# A nanobody against a Rhodopirellula outer membrane efflux protein

A lysine ringed by the binder's CDR3 side chains was the most distinctive residue of this helical site on an outer membrane efflux protein from Rhodopirellula. All structures and effects on binding here are a prediction model's best guesses, and none was measured.

Target sequence, possibly one domain of the protein: MVLLAMTFAFTANSDEPTEEKSALSFNTSDIGKELLDTLADSYELRFQEYRSGRSGPARLLEINRELYEQQRESVAADQRLIVAEQFLARAKEINAIAEIHLKHGTGTRMDLLDTRASQLRATIELENVAAL

Starting nanobody (VHH): QVQLQESGGGLVQAGGSLRLSCAASGSTDSIRNMGWYRQAPGKQRELVAHSFSEASPLYADSVKGRFTISRDNAKNTVYLQMNSLKPEDTAVYYCNADTLDDYLEFYDYWGQGTQVTVSS

Backbone model:
């Protein structure tokens, strides 16, 4: 099994690794690894579109959750807290941008409520993981 | 009511650095977000950087990696460290603060602006 450490940043094999406190190690099939890479790439591309105001948050929220779920299933138990923390951090960022979009008239109150609900759900998930 | 006062603008050569400051006074406990916008002659005002209480700062793509926003909550002050300045960074820089009420309505407060001029 090839373990692939993934964060918001590059893997250990990347030319320019990002600073991070802990690298994730994934124990999954080759297809599982490709799914993780695909979801991470999809997240980054959609995040850039969302941040610029060119798209709403709906699909980005789904990708955030899908990435989290796949990561959670793929890491050892001692890394599940880190994965849940990253999930919450992304949800917080999506909600913060929804506030800016609402302020600028490029987003809606429904978008703000959806991103806030996602952040609260990620908070609950982190609390559940921390209690294990 | 919130009042904002910018400082730190000026003339600098390309490749240089400046640090802008914005001090908030008045009803500062109501402030949710603080940030920096800029407006170059003949252009619309654009977001440069935003500081959030619960999330990492947001930056315009054109300044990412060169500018750093920081916030000192004890002083109700937001800073913009601007490194590797380019002539296209020339603009009036405005401090912004907003409040978000219980009905999800934003109220904006703006400073008077500080001129940044980057010579080639």
């Amino acid at each position: 099994m090839v373990l692939l450490a993934m964060t918001f940043a590059f893997t250990a094999n990347s030319d320019e690794p990002t600073e991070e406190k802990s690298a994730l190690s994934f124990n999954t099939s080759d297809i599982g690894k490709e799914l993780l890479d695909t979801l991470a790439d999809s997240y980054e591309l959609r995040f850039q579109e969302y941040r610029s105001g060119r798209s709403g948050p709906a699909r980005l929220l789904e990708i955030n959750r899908e990435l989290y779920e796949q990561q959670r299933e793929s890491v050892a138990a001692d890394q599940r807290l880190i994965v849940a923390e990253q999930f919450l951090a992304r949800a917080k960022e999506i909600n913060a941008i929804a506030e800016i979009h609402l302020k600028h008239g490029t987003g809606t109150r429904m978008d703000l409520l959806d991103t806030r609900a996602s952040q609260l759900r990620a908070t609950i998930e982190l609390e559940n993981v921390a209690a294990l | 009511q919130v009042q904002l006062q910018e400082s730190g603008g000026g003339l600098v050569q390309a490749g240089g650095s400046l640090r802008l400051s914005c001090a908030a006074s008045g009803s500062t406990d109501s402030i949710r977000n603080m940030g920096w916008y800029r407006q170059a002659p003949g252009k619309q005002r654009e977001l440069v950087a935003h500081s959030f209480s619960e999330a990492s700062p947001l930056y315009a793509d054109s300044v990412k990696g060169r500018f750093t926003i920081s916030r000192d909550n004890a002083k109700n002050t937001v800073y913009l460290q601007m490194n590797s300045l380019k002539p296209e960074d020339t603009a009036v820089y405005y401090c912004n603060a907003d409040t978000l009420d219980d009905y999800l309505e934003f109220y904006d407060y703006w400073g008077q602006g500080t001129q940044v001029t980057v010579s080639s």

Numbering is sequential along each chain and follows no antibody scheme. Target residues are always marked as such, and all others are the binder's. Each mutant was built on and compared with the parent, the best design at that point.

At the start, that lysine, target K103, met the binder's N96, D98, F106 and D108. CDR1 faced target E99, while CDR2 covered target A96 and I100 and reached target R51.

## The charged residues facing CDR1 and CDR3

Computed against the parent, R32D/E105D was negative for binding. R32 had formed a salt bridge with target E99, and E105 another with target R109. The mutant could not be placed reliably. Aspartate at 32 may have been repelled by target E99, while the shorter acid at 105 may have fallen short of its partner.

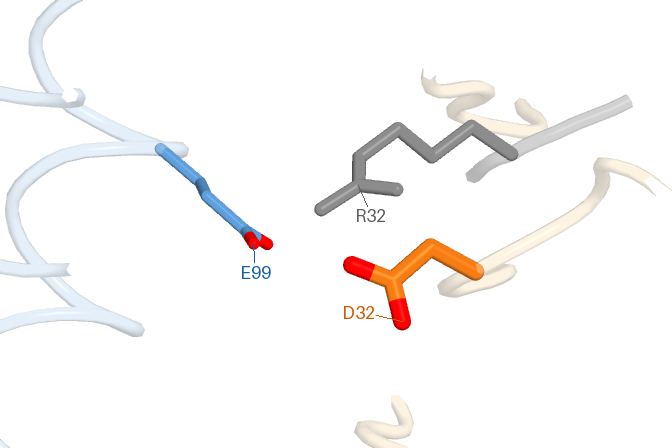
R32D beside target E99, with the old side chain in gray, the new one in orange and the target in blue. Only one of the repeated predictions is pictured each time, with dashes for its possible hydrogen bonds; the discussion ignores those that don't recur across predictions.

What Y59V/D98N produced was much weaker predicted binding, with no dependable model of the complex. Y59 had hydrogen-bonded to target R51 through its backbone, which valine could in principle also do. D98 had formed a salt bridge with target K103, which a neutral amide cannot. The lost charge was a plausible cause, though the substitutions were not separated.

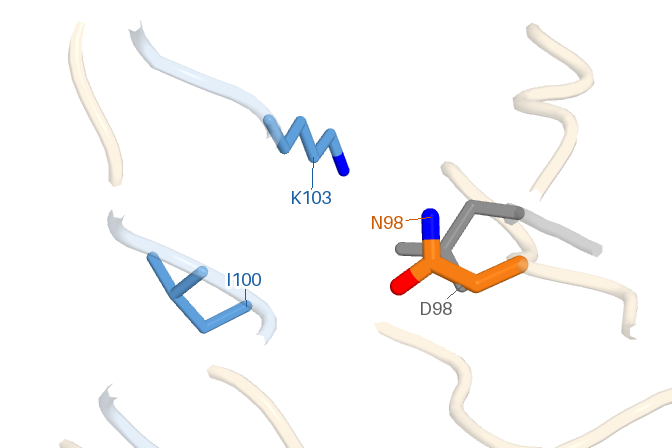
D98N with target I100 and K103.

Owing to Y59E/F106E, the modelled complex weakened greatly, and its arrangement became uncertain. Position 59 had again offered only a backbone bond, but the F106 ring had rested against target E99, L102 and K103. Glutamate there would remove a nonpolar surface and bring negative charge close to target E99.

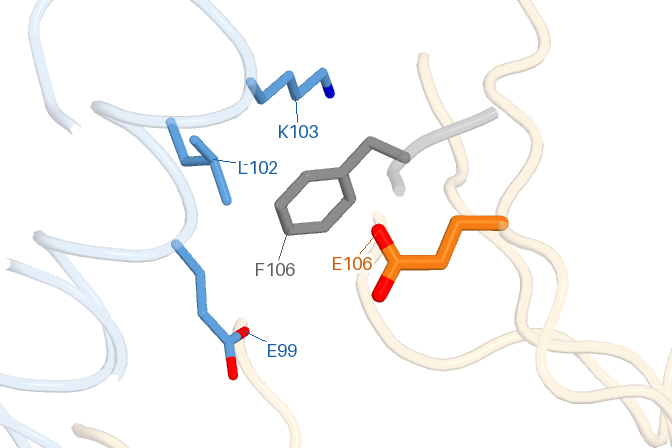
F106E laid onto the parent's pose, with target E99, L102 and K103.

Predicted affinity after N33I/F106T stood about level with the parent's, and the parent was kept. I33 traded a hydrogen bond to target E99 for packing against target E99 and I100, while T106 reached only target L102. Elsewhere, L58 and Y59 lost target R51, and L104 lost target L112. The new packing at 33 may have offset these losses.

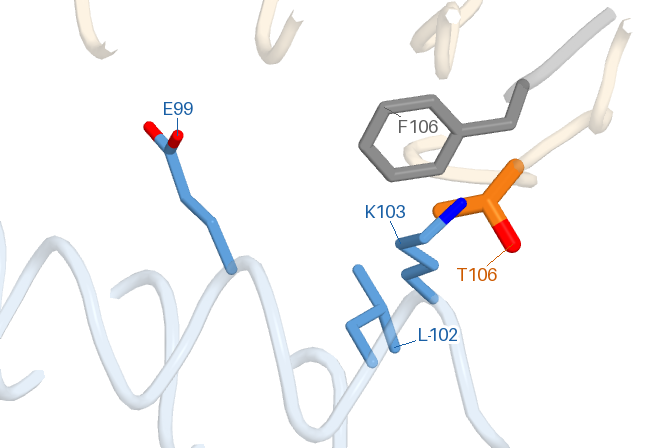
F106T with target E99, L102 and K103.

R32F/D98R was computed to be strongly negative for binding, and no trustworthy pose emerged. The substitutions removed the charges that had paired with target E99 and K103, respectively. Arginine at 98 would also set a positive charge beside the target lysine, presumably turning attraction into repulsion.

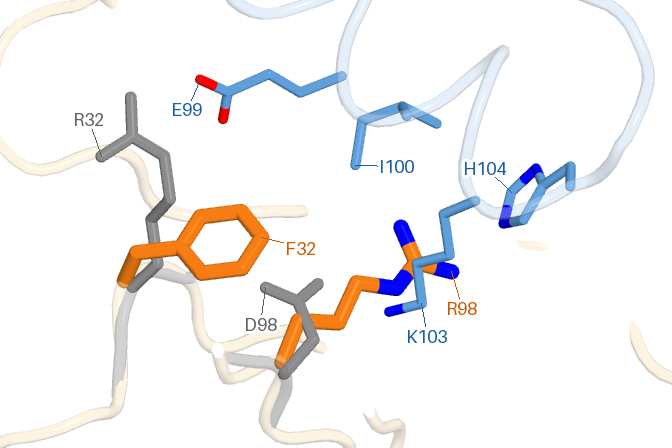
R32F/D98R laid onto the parent's pose, with target E99, I100, K103 and H104.

## The nonpolar patches and their edges

R32I/F52R produced far weaker predicted binding and left the binder's placement unresolved. Isoleucine could not keep the salt bridge from position 32 to target E99. F52 had covered target A96 and I100, a nonpolar patch that would offer little compensation for burying a charged arginine.

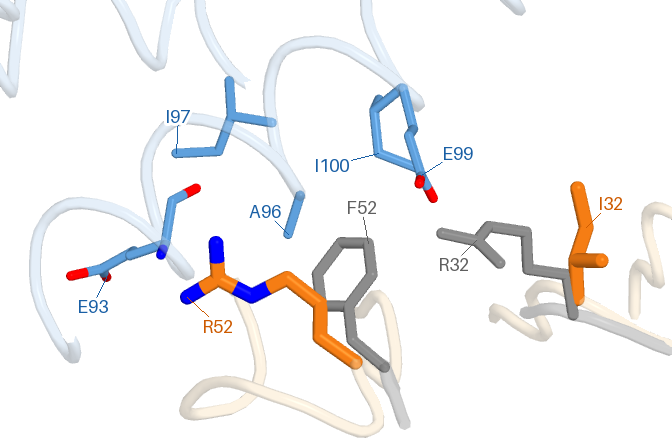
R32I/F52R laid onto the parent's pose, with target A96, E99 and I100 among the residues drawn.

With N96Y/L104R, the complex was predicted to weaken sharply, and the new contacts could not be read reliably. N96 had hydrogen-bonded to target K103, and L104 had lain against target L112 and L113. Tyrosine may have crowded the lysine, and arginine was probably a poor partner for the leucines.

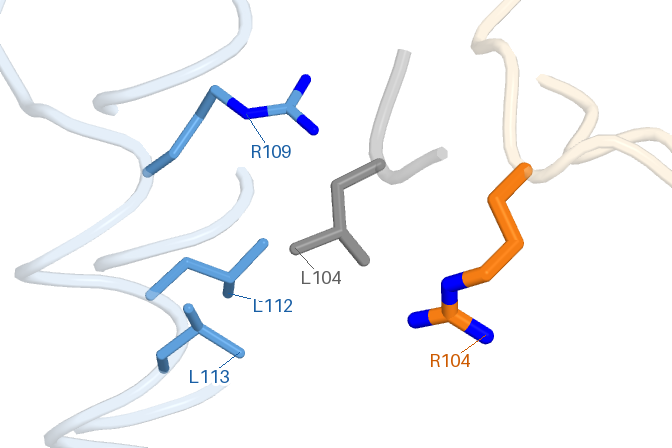
L104R laid onto the parent's pose, with target R109, L112 and L113.

Expected affinity after L58N/D108E stood far below the parent's, without a credible pose. L58 had leaned on target R51, and D108 had formed a salt bridge with target K103. Asparagine offers less nonpolar surface, and glutamate keeps the charge but moves it outward. Neither change clearly explained so large a drop.

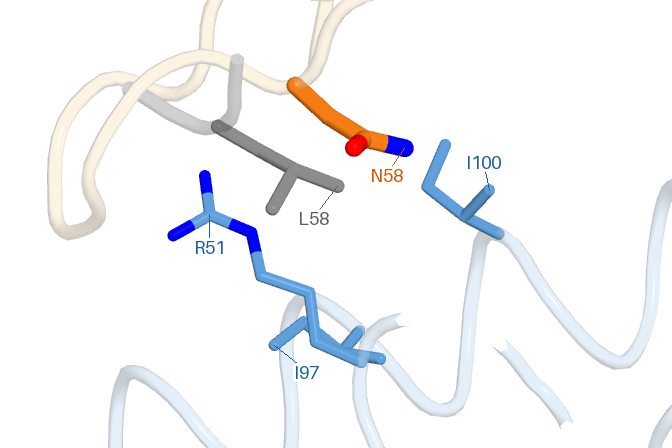
L58N with target R51, I97 and I100.

## Position 33 and the CDR3 tip

Computed against the parent, N33Y/Y103D was strongly negative for binding, and the docking was uncertain. Tyrosine may have been too bulky to replace the hydrogen bond from N33 to target E99. Y103 had bonded to target R109 through its backbone, so an acid there was not necessarily aimed at the arginine.

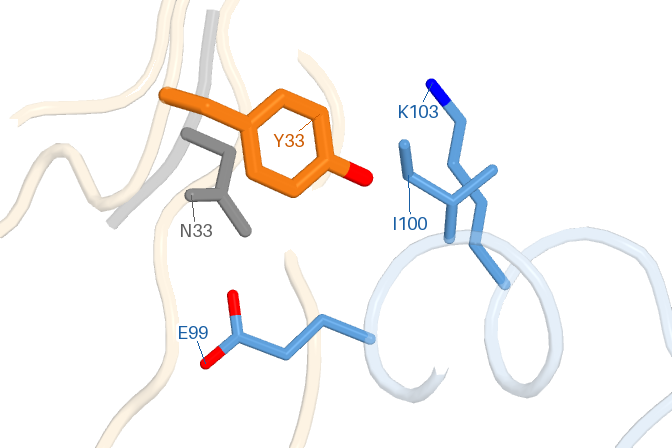
N33Y with target E99, I100 and K103.

What N33T/Y103E produced was also much weaker predicted binding, again with no reliable placement. The same hydrogen bonds were at stake, but bulk could hardly be blamed with threonine. Since isoleucine at 33 had been tolerated in another pairing, suspicion fell on the acid at 103, which may have disturbed the loop.

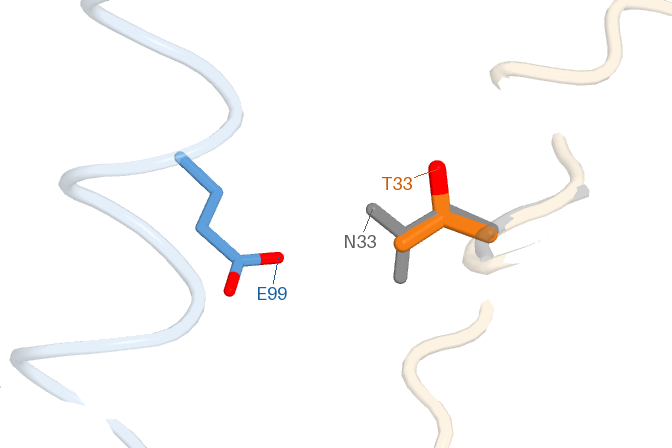
N33T laid onto the parent's pose, with target E99.

Owing to L104V/F106N, the modelled complex weakened. V104 gave up target L112 and L113 and only grazed target R109, while N106 kept none of the ring's contacts. The binder shifted, losing the packing of R32 against target E99 and the hydrogen bond from Y37 to target H104. The larger nonpolar side chains had probably helped to seat CDR3.

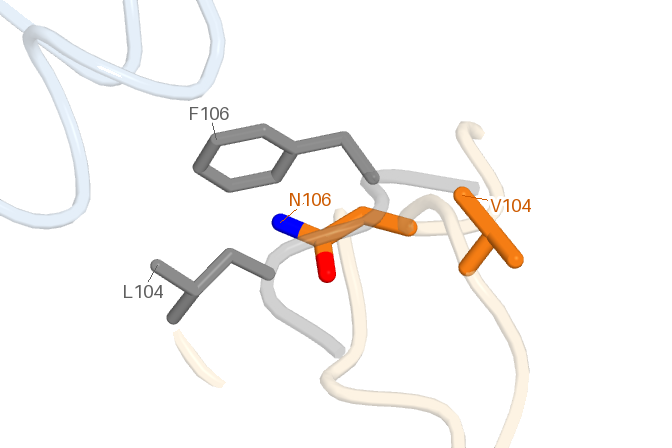
L104V/F106N, with the parent laid onto the mutant's pose.

## In and around the CDR2 and CDR3 contacts

Predicted affinity after S53Q/T99R stood above the parent's, and this mutant became the new parent. Neither position touched the target consistently, before or after. Elsewhere, L47 gained contact with target H104 and L58 with target I100, although R32 now lay near the like charge of target R116. The effect may have been indirect, as the contacts did not explain how either substitution acted.

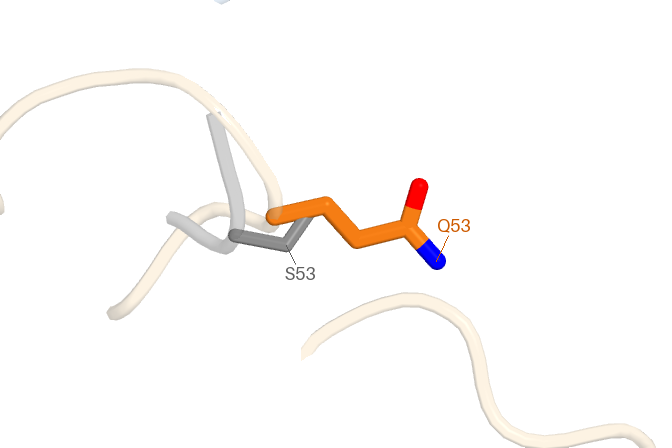
S53Q, with no target residue close enough to be drawn.

Against this new parent, D98E/F106E was computed to be strongly negative for binding and gave no dependable pose. Lengthening the acid at 98 may have spoiled its salt bridge with target K103. Glutamate at 106 again replaced the ring beside target E99 and L102 with a charge that probably suited neither.

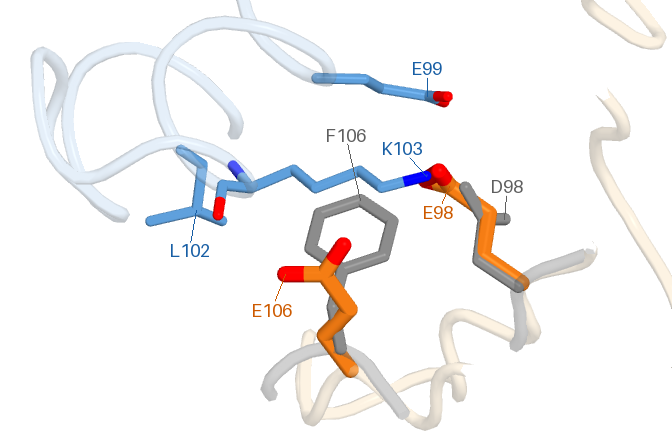
D98E/F106E laid onto the parent's pose, with target E99, L102 and K103.

## CDR1 and CDR2 around target E99 and I100

R32D/E54F produced weaker predicted binding. D32 lost the salt bridge to target E99 and found no lasting partner. E54, which in this parent lay against target K92 and hydrogen-bonded to target Q119, became a ring that merely brushed the lysine. The binder shifted, and L58 left target I100. Losing these polar contacts apparently outweighed any relief of repulsion from target R116.

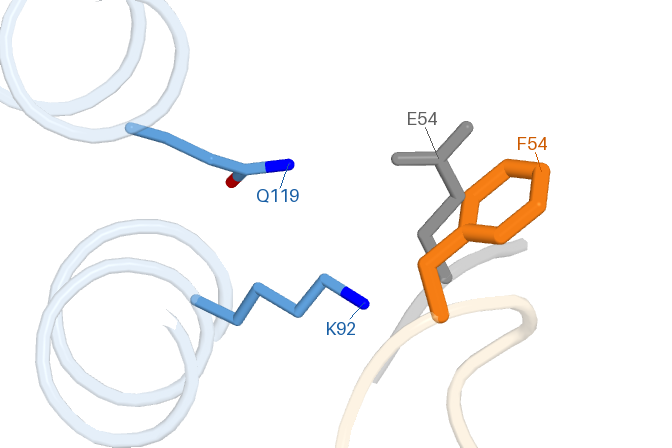
E54F with target K92 and Q119.

Owing to R32N/H50F, the modelled complex strengthened, and both substitutions joined S53Q/T99R in the parent. N32 hydrogen-bonded to target E99 without holding a positive charge near target R116. F50 lay against target I100 as histidine had, but its less polar ring probably suited isoleucine better. L47 also reached target I100, while D98 lost its packing against target K103 but kept the salt bridge. Either substitution, or both, could have brought the gain.

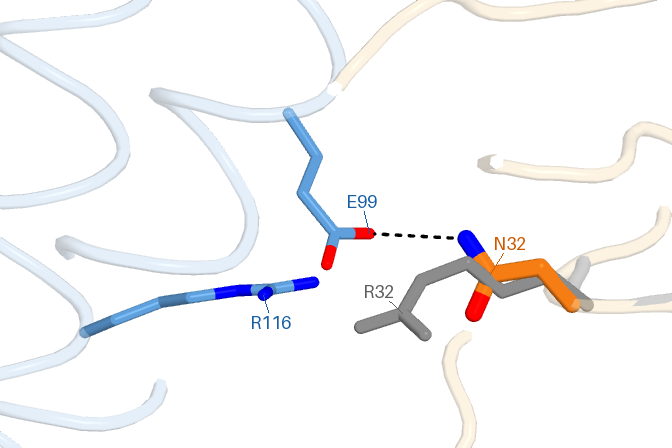
R32N with target E99 and R116.

Expected affinity after F50H/E54D stood below the parent's. H50 still touched target I100, but L47 no longer did, and D98 regained its packing against target K103. D54 stayed against target K92 but lost the hydrogen bond to target Q119, presumably for lack of reach.

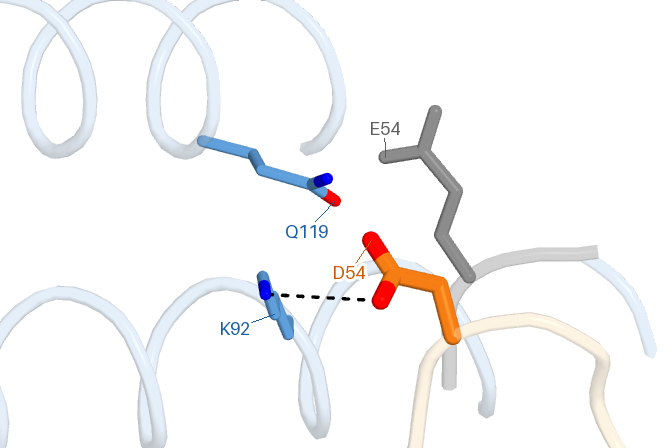
E54D with target K92 and Q119.

Computed against the same parent, D29S/F50H was negative for binding. Position 29 made no lasting target contact in either form. H50 again kept target I100 while L47 lost it. E54 exchanged its hydrogen bond to target Q119 for a salt bridge with target K92, and A55 and the S56 backbone gained contact with target E93. Both mutants restoring histidine had thus fared worse, which pointed to a benefit from F50, although each carried another substitution.

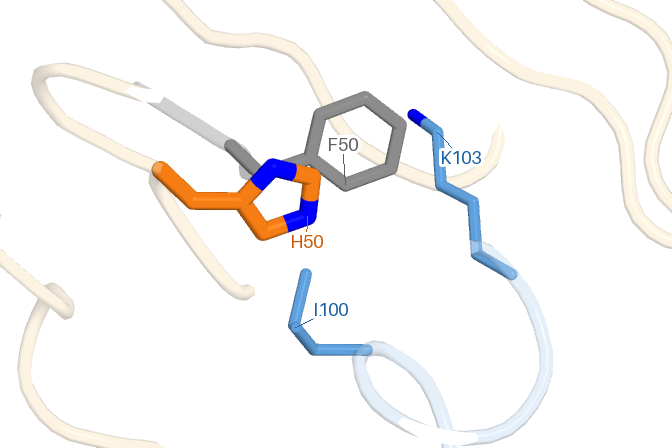
F50H with target I100 and K103.

## The whole interface

The best design overall was R32N/H50F/S53Q/T99R. It was predicted to bind far better than the starting nanobody, with moderate confidence in the modelled interface.

Final sequence: QVQLQESGGGLVQAGGSLRLSCAASGSTDSINNMGWYRQAPGKQRELVAFSFQEASPLYADSVKGRFTISRDNAKNTVYLQMNSLKPEDTAVYYCNADRLDDYLEFYDYWGQGTQVTVSS

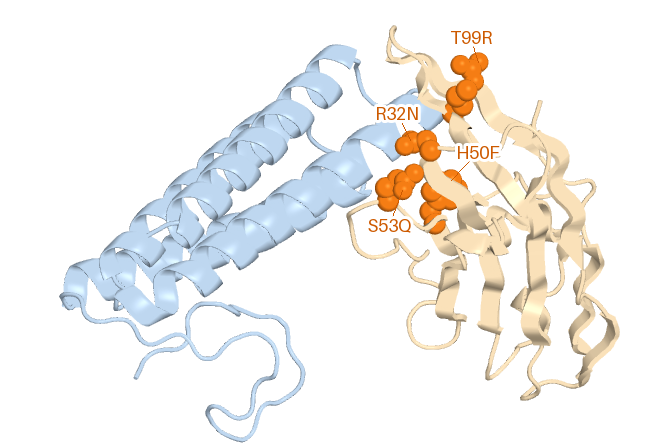
The final complex, with the target in pale blue, the binder in pale orange and the side chains that differ from the start as orange spheres.

The predictions favored short polar and acidic side chains around target K103, namely N96, D98 and D108. Every mutant that altered one of these fared far worse, even when the charge was kept, though always with a second substitution. At target E99 they favored neutral hydrogen-bonding groups at 32 and 33, so a salt bridge there appeared dispensable.

They also favored nonpolar cover over target I100 from L47, F50, F52 and L58, with L104 against target L112 and L113 and F106 against target L102. Around these patches, the best design kept Y37 on target H104, D61 opposite target R51, E105 opposite target R109, and at 54 a glutamate long enough to reach target Q119.

As far as paired substitutions could show, the predictions argued against acids at 32, 103 and 106, arginine at 52, 98 and 104, and shrinking 104 and 106 together.